# Fitting a minibinder to the arginine-rich face of RsmD

An arginine on a beta strand, next to a phenylalanine, gave this site its character: a long, charged side chain beside an aromatic surface, with helices bearing more arginines and lysines on either side. The target was the 16S rRNA (guanine(966)-N(2))-methyltransferase RsmD from Seinonella peptonophila, and the binder was a helical miniprotein of 63 residues. All structures and binding effects here were predicted, not measured, and could be mistaken.

Target sequence: MRVISGECKGTRLQMVPGSHVRPTIDRVKESLFDLIGQRFSGGEVLDLFAGTGGLGIEALSRGMDRAFFVDQSNVSIHTIRENLSRTRLTKQADIFRGDARTACRLLEKQKRKFDLIFLDPPYQRPILLPIMKELTKRNLLKIDGMAVIESPHTVDLPEEIDSWVLRKQRSYGNTMITIYDCCQDVKGE

Starting binder: MTDQELLRLLGRLQEETSEHVKSEADADEAQRIAAEAVDLLPDDVAGFRERLARLRRMLEAAQ

Computed backbone of the complex, before any changes:
Amino acid sequence: MRVISGECKGTRLQMVPGSHVRPTIDRVKESLFDLIGQRFSGGEVLDLFAGTGGLGIEALSRGMDRAFFVDQSNVSIHTIRENLSRTRLTKQADIFRGDARTACRLLEKQKRKFDLIFLDPPYQRPILLPIMKELTKRNLLKIDGMAVIESPHTVDLPEEIDSWVLRKQRSYGNTMITIYDCCQDVKGE
Amino acid sequence: MTDQELLRLLGRLQEETSEHVKSEADADEAQRIAAEAVDLLPDDVAGFRERLARLRRMLEAAQ
């Protein structure tokens, strides 16, 4: 695994050893960023099932200002720390070890909102729709922000969920990338 | 300190504690303490501060 583009391009990232965590492969990561943007002019990122931290780190390398990384696994948290050190991005990151629901409550109470949210939950845990509901309920995605969902191609995701509206879906083998835009109220837009 | 500032301190303290403790059991305990604390504000500031103190003691013991 490596940083594909941006300021940290070419930096090798450590994998989570002996883990059932499945990192986004370089080809899928490259295609994902082709869909959402190859460069960013700042903003905040939430990497809610961070694993190696590869998605949040790629977004920082491409111009995001800060990333908040969440994972339940202590091994993943150590891997995220190592990868932030390798890319020299430690000062642009926050890390929280916890389940995604607890993290959503924490972030809401901190009054945080994000321009970009990555959701890549493990396949063995069918928690995707409940977590999307948590994110929308707590207004963690900014208006005009994007939520990027990595899921098995067999998962059926809604065209709308609260303020989120489907923008695009693309299959990559057995993986589906789904992108939602955050739209609040069509009045006054 | 505002609730927002207290919750940011909780996050930093949990991460710093987890970085320094020597066992997985202690790292898991730091996670549980932080998870309990998230839900105590705004209603139970004293309980929240008690959780911060527990994390602080774990960090000090690990250093």

That arginine was the target's Arg97. In the starting model, it met the binder's Gln14 from helix 1 and Ala27, Asp28 and Gln31 from helix 2. Every swap below was in the binder, and every residue numbered 68 or higher belongs to the target. Each design was compared with the parent sequence, meaning the best one up to that point.

## The flanks of the interface

The first design combined Q4H and L7R in helix 1 with L41F in the loop after helix 2, and it was predicted to bind much more weakly. In the parent, Gln4 lay against the target's Gln110 and Lys111, Leu7 rested on Leu106 and Lys109, and the backbone of Leu41 hydrogen-bonded to Lys109. The variant could not be placed reliably. An arginine beside Lys109 may have been repelled, but the blame could not be pinned on one swap.

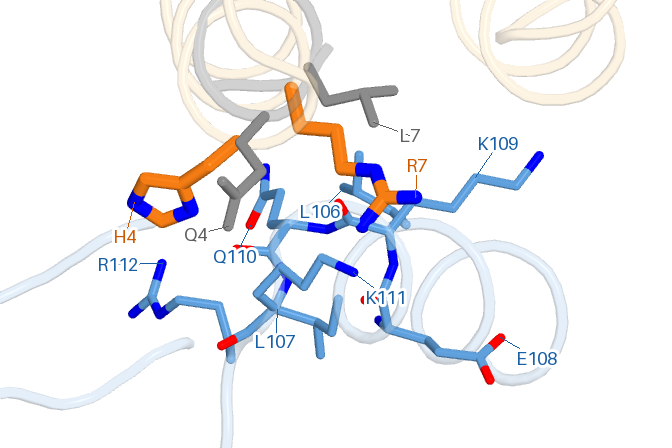
L7R and Q4H, overlaid on the parent's pose near target Leu106, Lys109, Gln110 and Lys111, with old side chains in gray, new ones in orange and target residues in blue. In every panel, a dashed line is a polar contact in that particular model; the text counts only contacts that most of the models share.

S18T and E19A in helix 1, together with Q31M in helix 2, came out behind in the prediction. Position 18 made only glancing contact either way, while Ala19 gave up most of the glutamate's contact with target Arg81. Met31 still lay along Arg97 but lacked the glutamine's hydrogen bond. Arg97 also lost its bonds to binder Ala27 and Asp28, pairing with Glu24 instead. Any of these changes could have contributed.

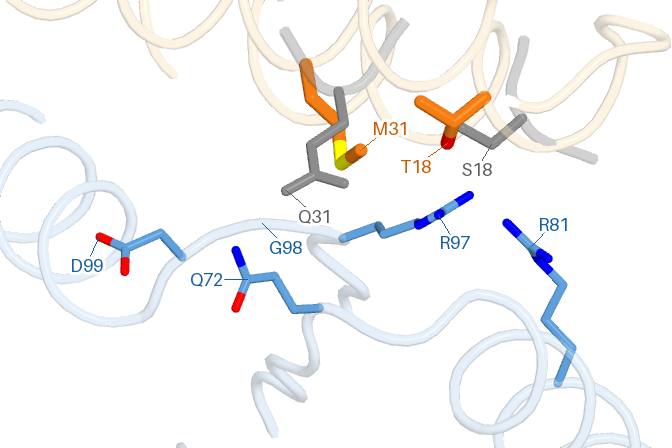
Q31M and S18T with target Gln72, Arg81, Arg97 and Gly98.

## The central strand and its neighbours

With E15R alone, in helix 1, the binder was predicted to bind far more weakly. Glu15 had formed a salt bridge with target Arg81 and leaned on Ile95. No dependable pose emerged for the variant, plausibly because the swap set one positive charge against another.

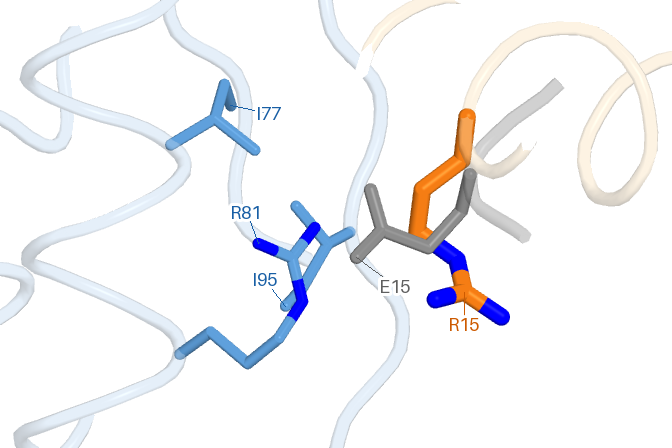
E15R with target Ile77, Arg81 and Ile95.

G11D, one helical turn earlier, also fell far behind in the prediction. Gly11 had only grazed target Ile95, and the aspartate version found no convincing placement. This position faced a largely hydrophobic patch, where a carboxylate would probably have had to shed its water with little in return.

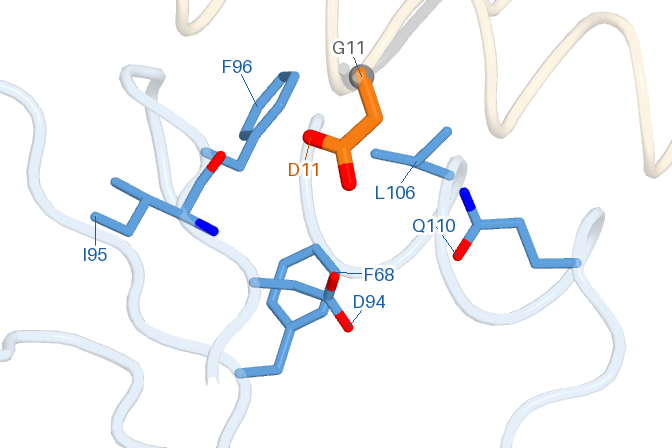
G11D with target Phe68, Asp94, Ile95, Phe96 and Leu106.

A design carrying Q31E, A35N and V38L, all in helix 2, came out about level in the prediction. Glu31 left target Arg97 and hydrogen-bonded to Thr102 and the Asp99 backbone. Asn35 reached Arg105 with a hydrogen bond that alanine could not make. Leu38 kept the valine's contacts with Arg105 and Leu106 but lost Thr102, and binder Leu7 slipped off Leu106. Gains and losses appeared to cancel, so the parent sequence stayed.

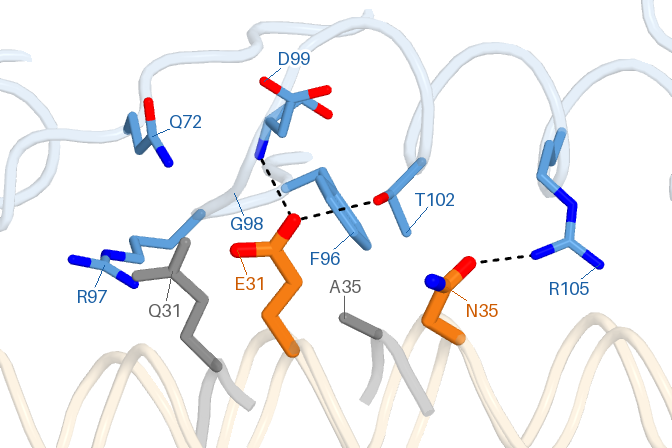
Q31E and A35N with target Arg97, Gly98, Asp99, Thr102 and Arg105.

E15M was predicted to bind about as tightly as the parent. The salt bridge to target Arg81 disappeared, but methionine settled against Ile77, Ile95 and Phe96. Nonpolar packing could apparently stand in for the charge pair, which suggested that E15R had suffered from more than a missing bridge. The swap was not kept.

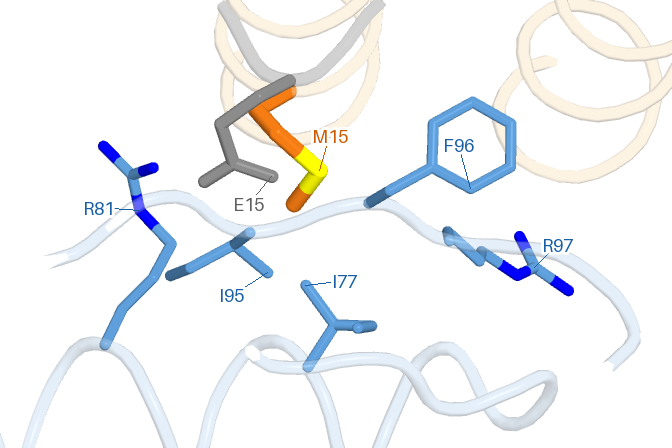
E15M with target Ile77, Arg81, Ile95 and Phe96.

Q14K, Q31D and L41H together were predicted to bind much more weakly. Gln14 had rested on target Phe96 and hydrogen-bonded to the Arg97 backbone, Gln31 had bonded to Arg97, and Leu41 had contacted Lys109. The variant's position was too uncertain to interpret. Lysine next to Arg97 was a possible culprit, though it was never tested alone.

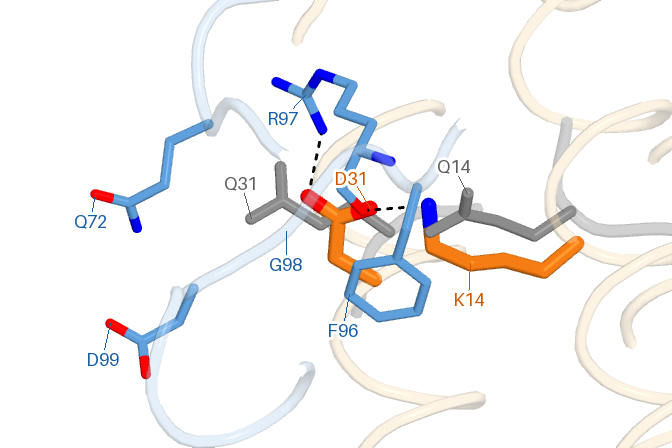
Q31D and Q14K with target Gln72, Phe96, Arg97 and Gly98.

## Helix 1, from Gln110 to Phe96

The helix 1 swaps Q4N, R8S and S18D left the next design far behind in the prediction. In the parent, Gln4 and Arg8 both lay against target Gln110, with Arg8 also bonding to its backbone, while Ser18 just brushed Arg81. No trustworthy pose was found. The shorter side chains at 4 and 8 may have fallen short of Gln110, although Asp18 could also have mattered.

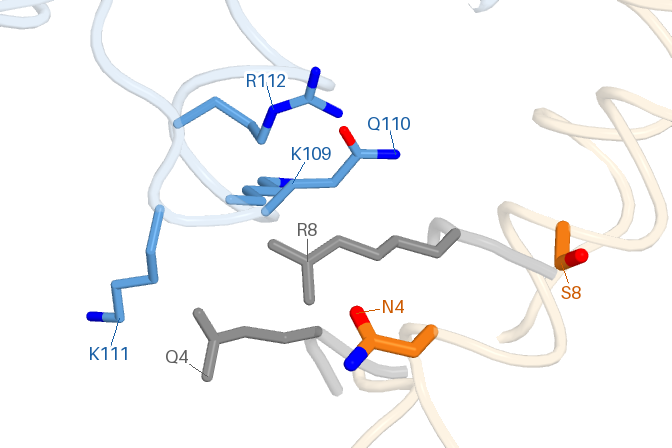
Q4N and R8S, overlaid on the parent's pose near target Lys109, Gln110, Lys111 and Arg112.

R8M by itself was predicted to bind more tightly. Arg8 had offered packing and a hydrogen bond at target Gln110, but it also put a positive charge near Arg112. Methionine kept the packing without that charge, and binder Gln4 picked up a hydrogen bond to the Gln110 backbone. Relief from repulsion probably outweighed the losses, which included the bond between binder Gln31 and Arg97. This design became the parent sequence.

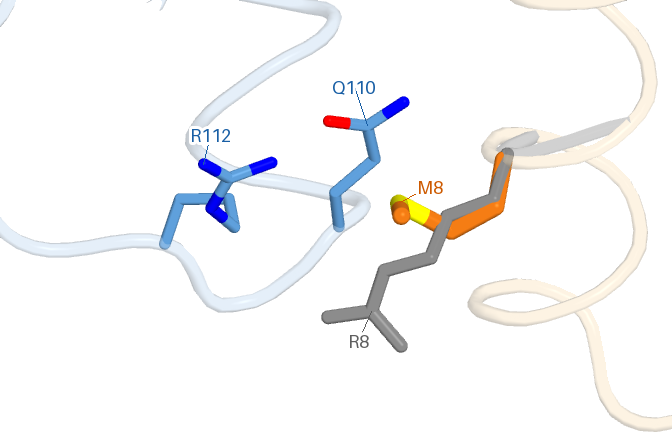
R8M with target Gln110 and Arg112.

Adding L7W next door put the design behind in the prediction. Tryptophan touched the same target residues as leucine: Leu106, Lys109 and Gln110. Elsewhere, binder Gln14 moved its hydrogen bond from the Arg97 backbone to that of Ile95, Glu15 approached the similarly charged Asp94, and Val38 lost its bond to Lys109. The bulky ring seemed to have nudged the binder out of register.

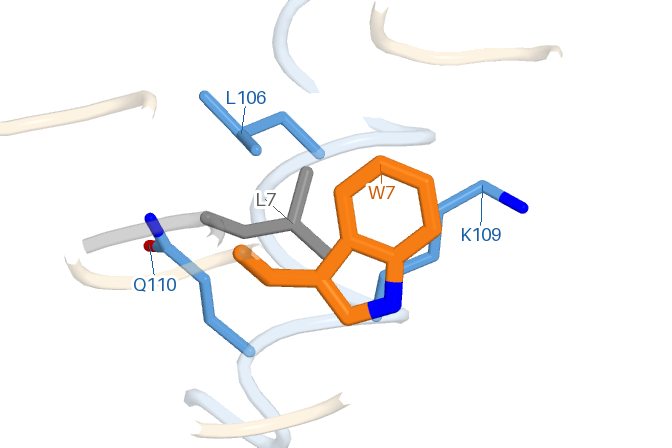
L7W with target Leu106, Lys109 and Gln110.

For Q14M, the prediction was much weaker binding. Methionine still lay on target Phe96, but it lost contact with Arg97 and had no amide to bond to that residue's backbone. The salt bridge between binder Glu15 and Arg81 went too. A strand's exposed backbone generally needs a polar partner, and Gln14 had apparently been providing one.

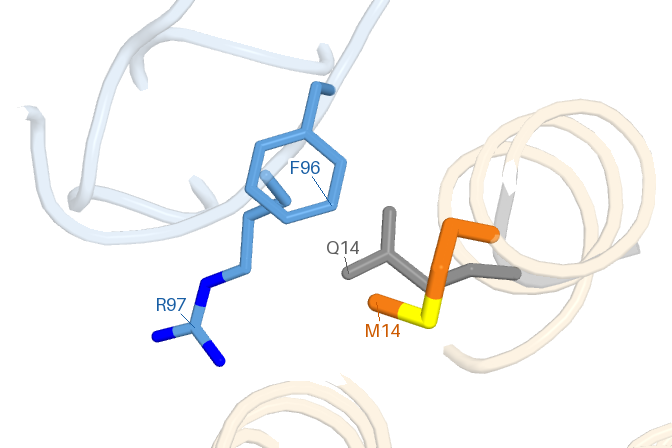
Q14M with target Phe96 and Arg97.

M8D, Q14Y and E15Q, made together, came out far behind in the prediction, with no reliable pose. They replaced the methionine on target Gln110, the amide at the Arg97 backbone and the charge paired with Arg81. With so much altered at once, their separate effects could not be read.

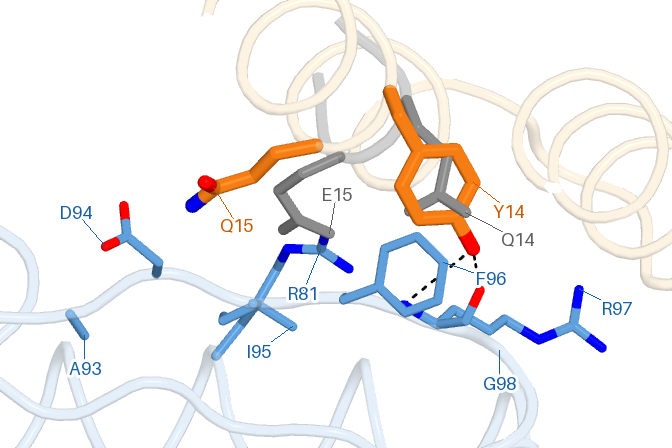
E15Q and Q14Y with target Arg81, Ile95, Phe96 and Arg97.

The single swap M8A was predicted to bind far more weakly. Met8 had rested on target Gln110, and the alanine variant could not be placed with any certainty. Alanine is also uncharged, so removing the charge did not seem sufficient. Position 8 probably needed length as well, which fitted the designs containing serine or aspartate there.

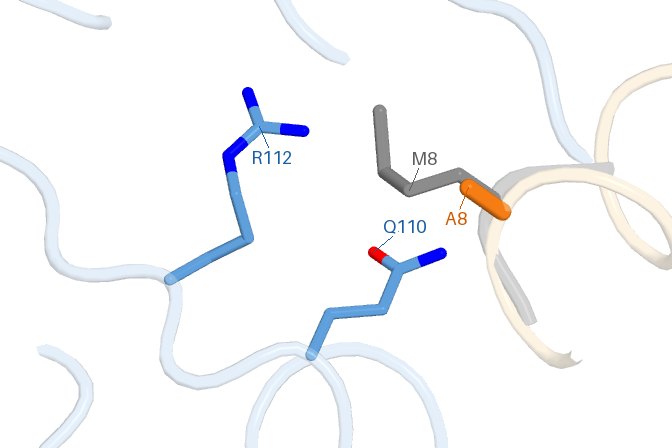
M8A with target Gln110 and Arg112.

## Around Arg97 and Phe96

Q31G, in helix 2, landed far behind in the prediction. In this parent, Gln31 lay along target Arg97 without a hydrogen bond, and glycine left almost nothing of that contact. A new bond from binder Glu24 to Asn74 did not make up the difference. Glycine also tends to loosen helices, which may have added to the cost.

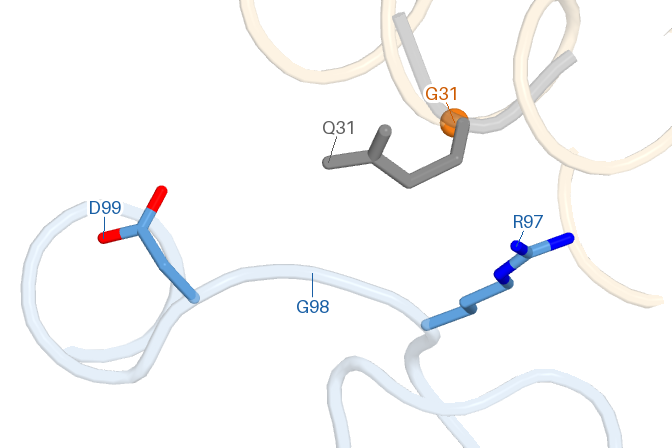
Q31G with target Arg97, Gly98 and Asp99.

Q31M, this time on its own, came out ahead in the prediction. Methionine kept the contact with target Arg97 and extended it to Gly98, although binder Ser18 lost a bond to Arg81 and Asp39 its bridge to Lys109. An arginine's hydrocarbon stem can suit a flexible nonpolar partner. The earlier setback with Q31M may therefore have come from S18T and E19A, or from the different parent, in which Gln31 still had a hydrogen bond to lose. Met31 joined Met8 in the parent sequence.

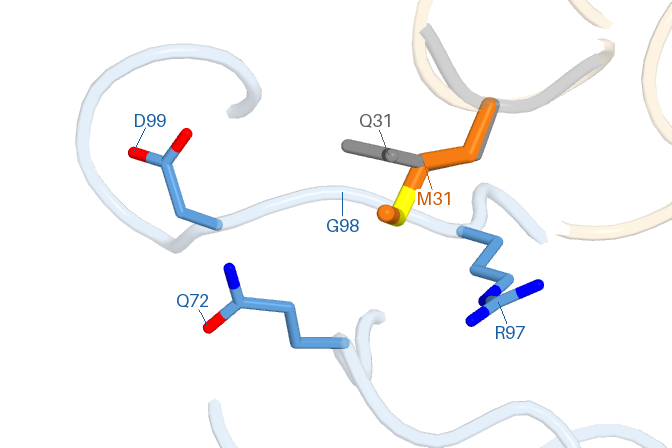
Q31M with target Gln72, Arg97, Gly98 and Asp99.

G11I and Q14N in helix 1, combined with A34S in helix 2, were predicted to bind more tightly. Where glycine had made almost no contact, Ile11 reached target Phe68 and Leu106. Asn14 preserved the glutamine's packing and its hydrogen bond to the Arg97 backbone, and Ser34 sat closer against Phe96 than alanine had. Filling the hydrophobic patch was an appealing explanation, especially given G11D, but none of these swaps was tested alone. All three were kept.

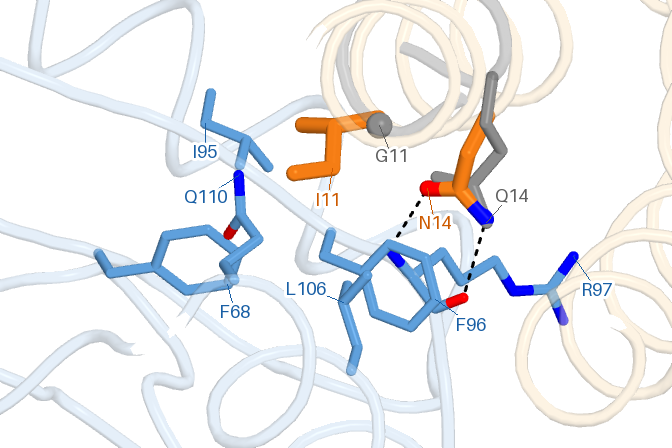
Q14N and G11I with target Phe68, Phe96, Arg97 and Leu106.

## The whole interface

That design was the best overall. Carrying R8M, G11I, Q14N, Q31M and A34S, it was predicted to bind far more tightly than the starting sequence, with a confidently modelled interface.

Best binder: MTDQELLMLLIRLNEETSEHVKSEADADEAMRISAEAVDLLPDDVAGFRERLARLRRMLEAAQ

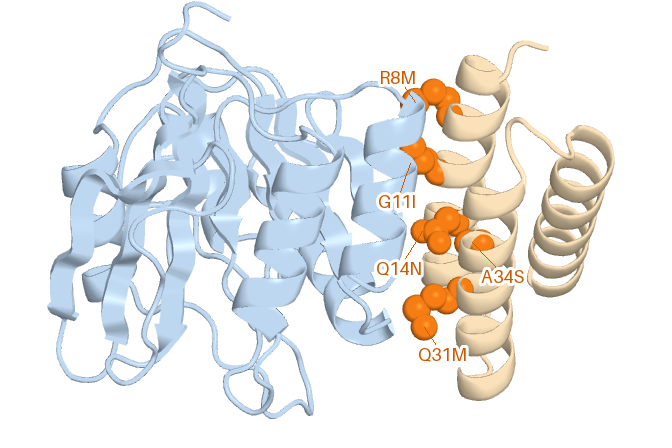
The whole final complex, with the target in pale blue, the binder in pale orange and side chains that differ from the start as orange spheres.

At the centre, the predictions favored surrounding target Arg97: an amide at binder position 14 for its backbone, methionine at 31 along its side chain, and Asp28 opposite its charge. Nearby, binder Leu7, Ile11, Ser34 and Val38 covered the patch formed by target Phe68, Phe96 and Leu106.

On the flanks, binder Glu15, Glu16 and Glu19 paired with target Arg81, and Asp39 with Arg105, although methionine served about as well at 15. Position 8 did best with a long, uncharged side chain, even though Met8 showed no clear contact in the final model.

The predictions disfavored positive charge facing the target's arginines at positions 8 and 15, aspartate at 11, tryptophan at 7, a nonpolar replacement for the amide at 14, and very small residues at 8 or 31.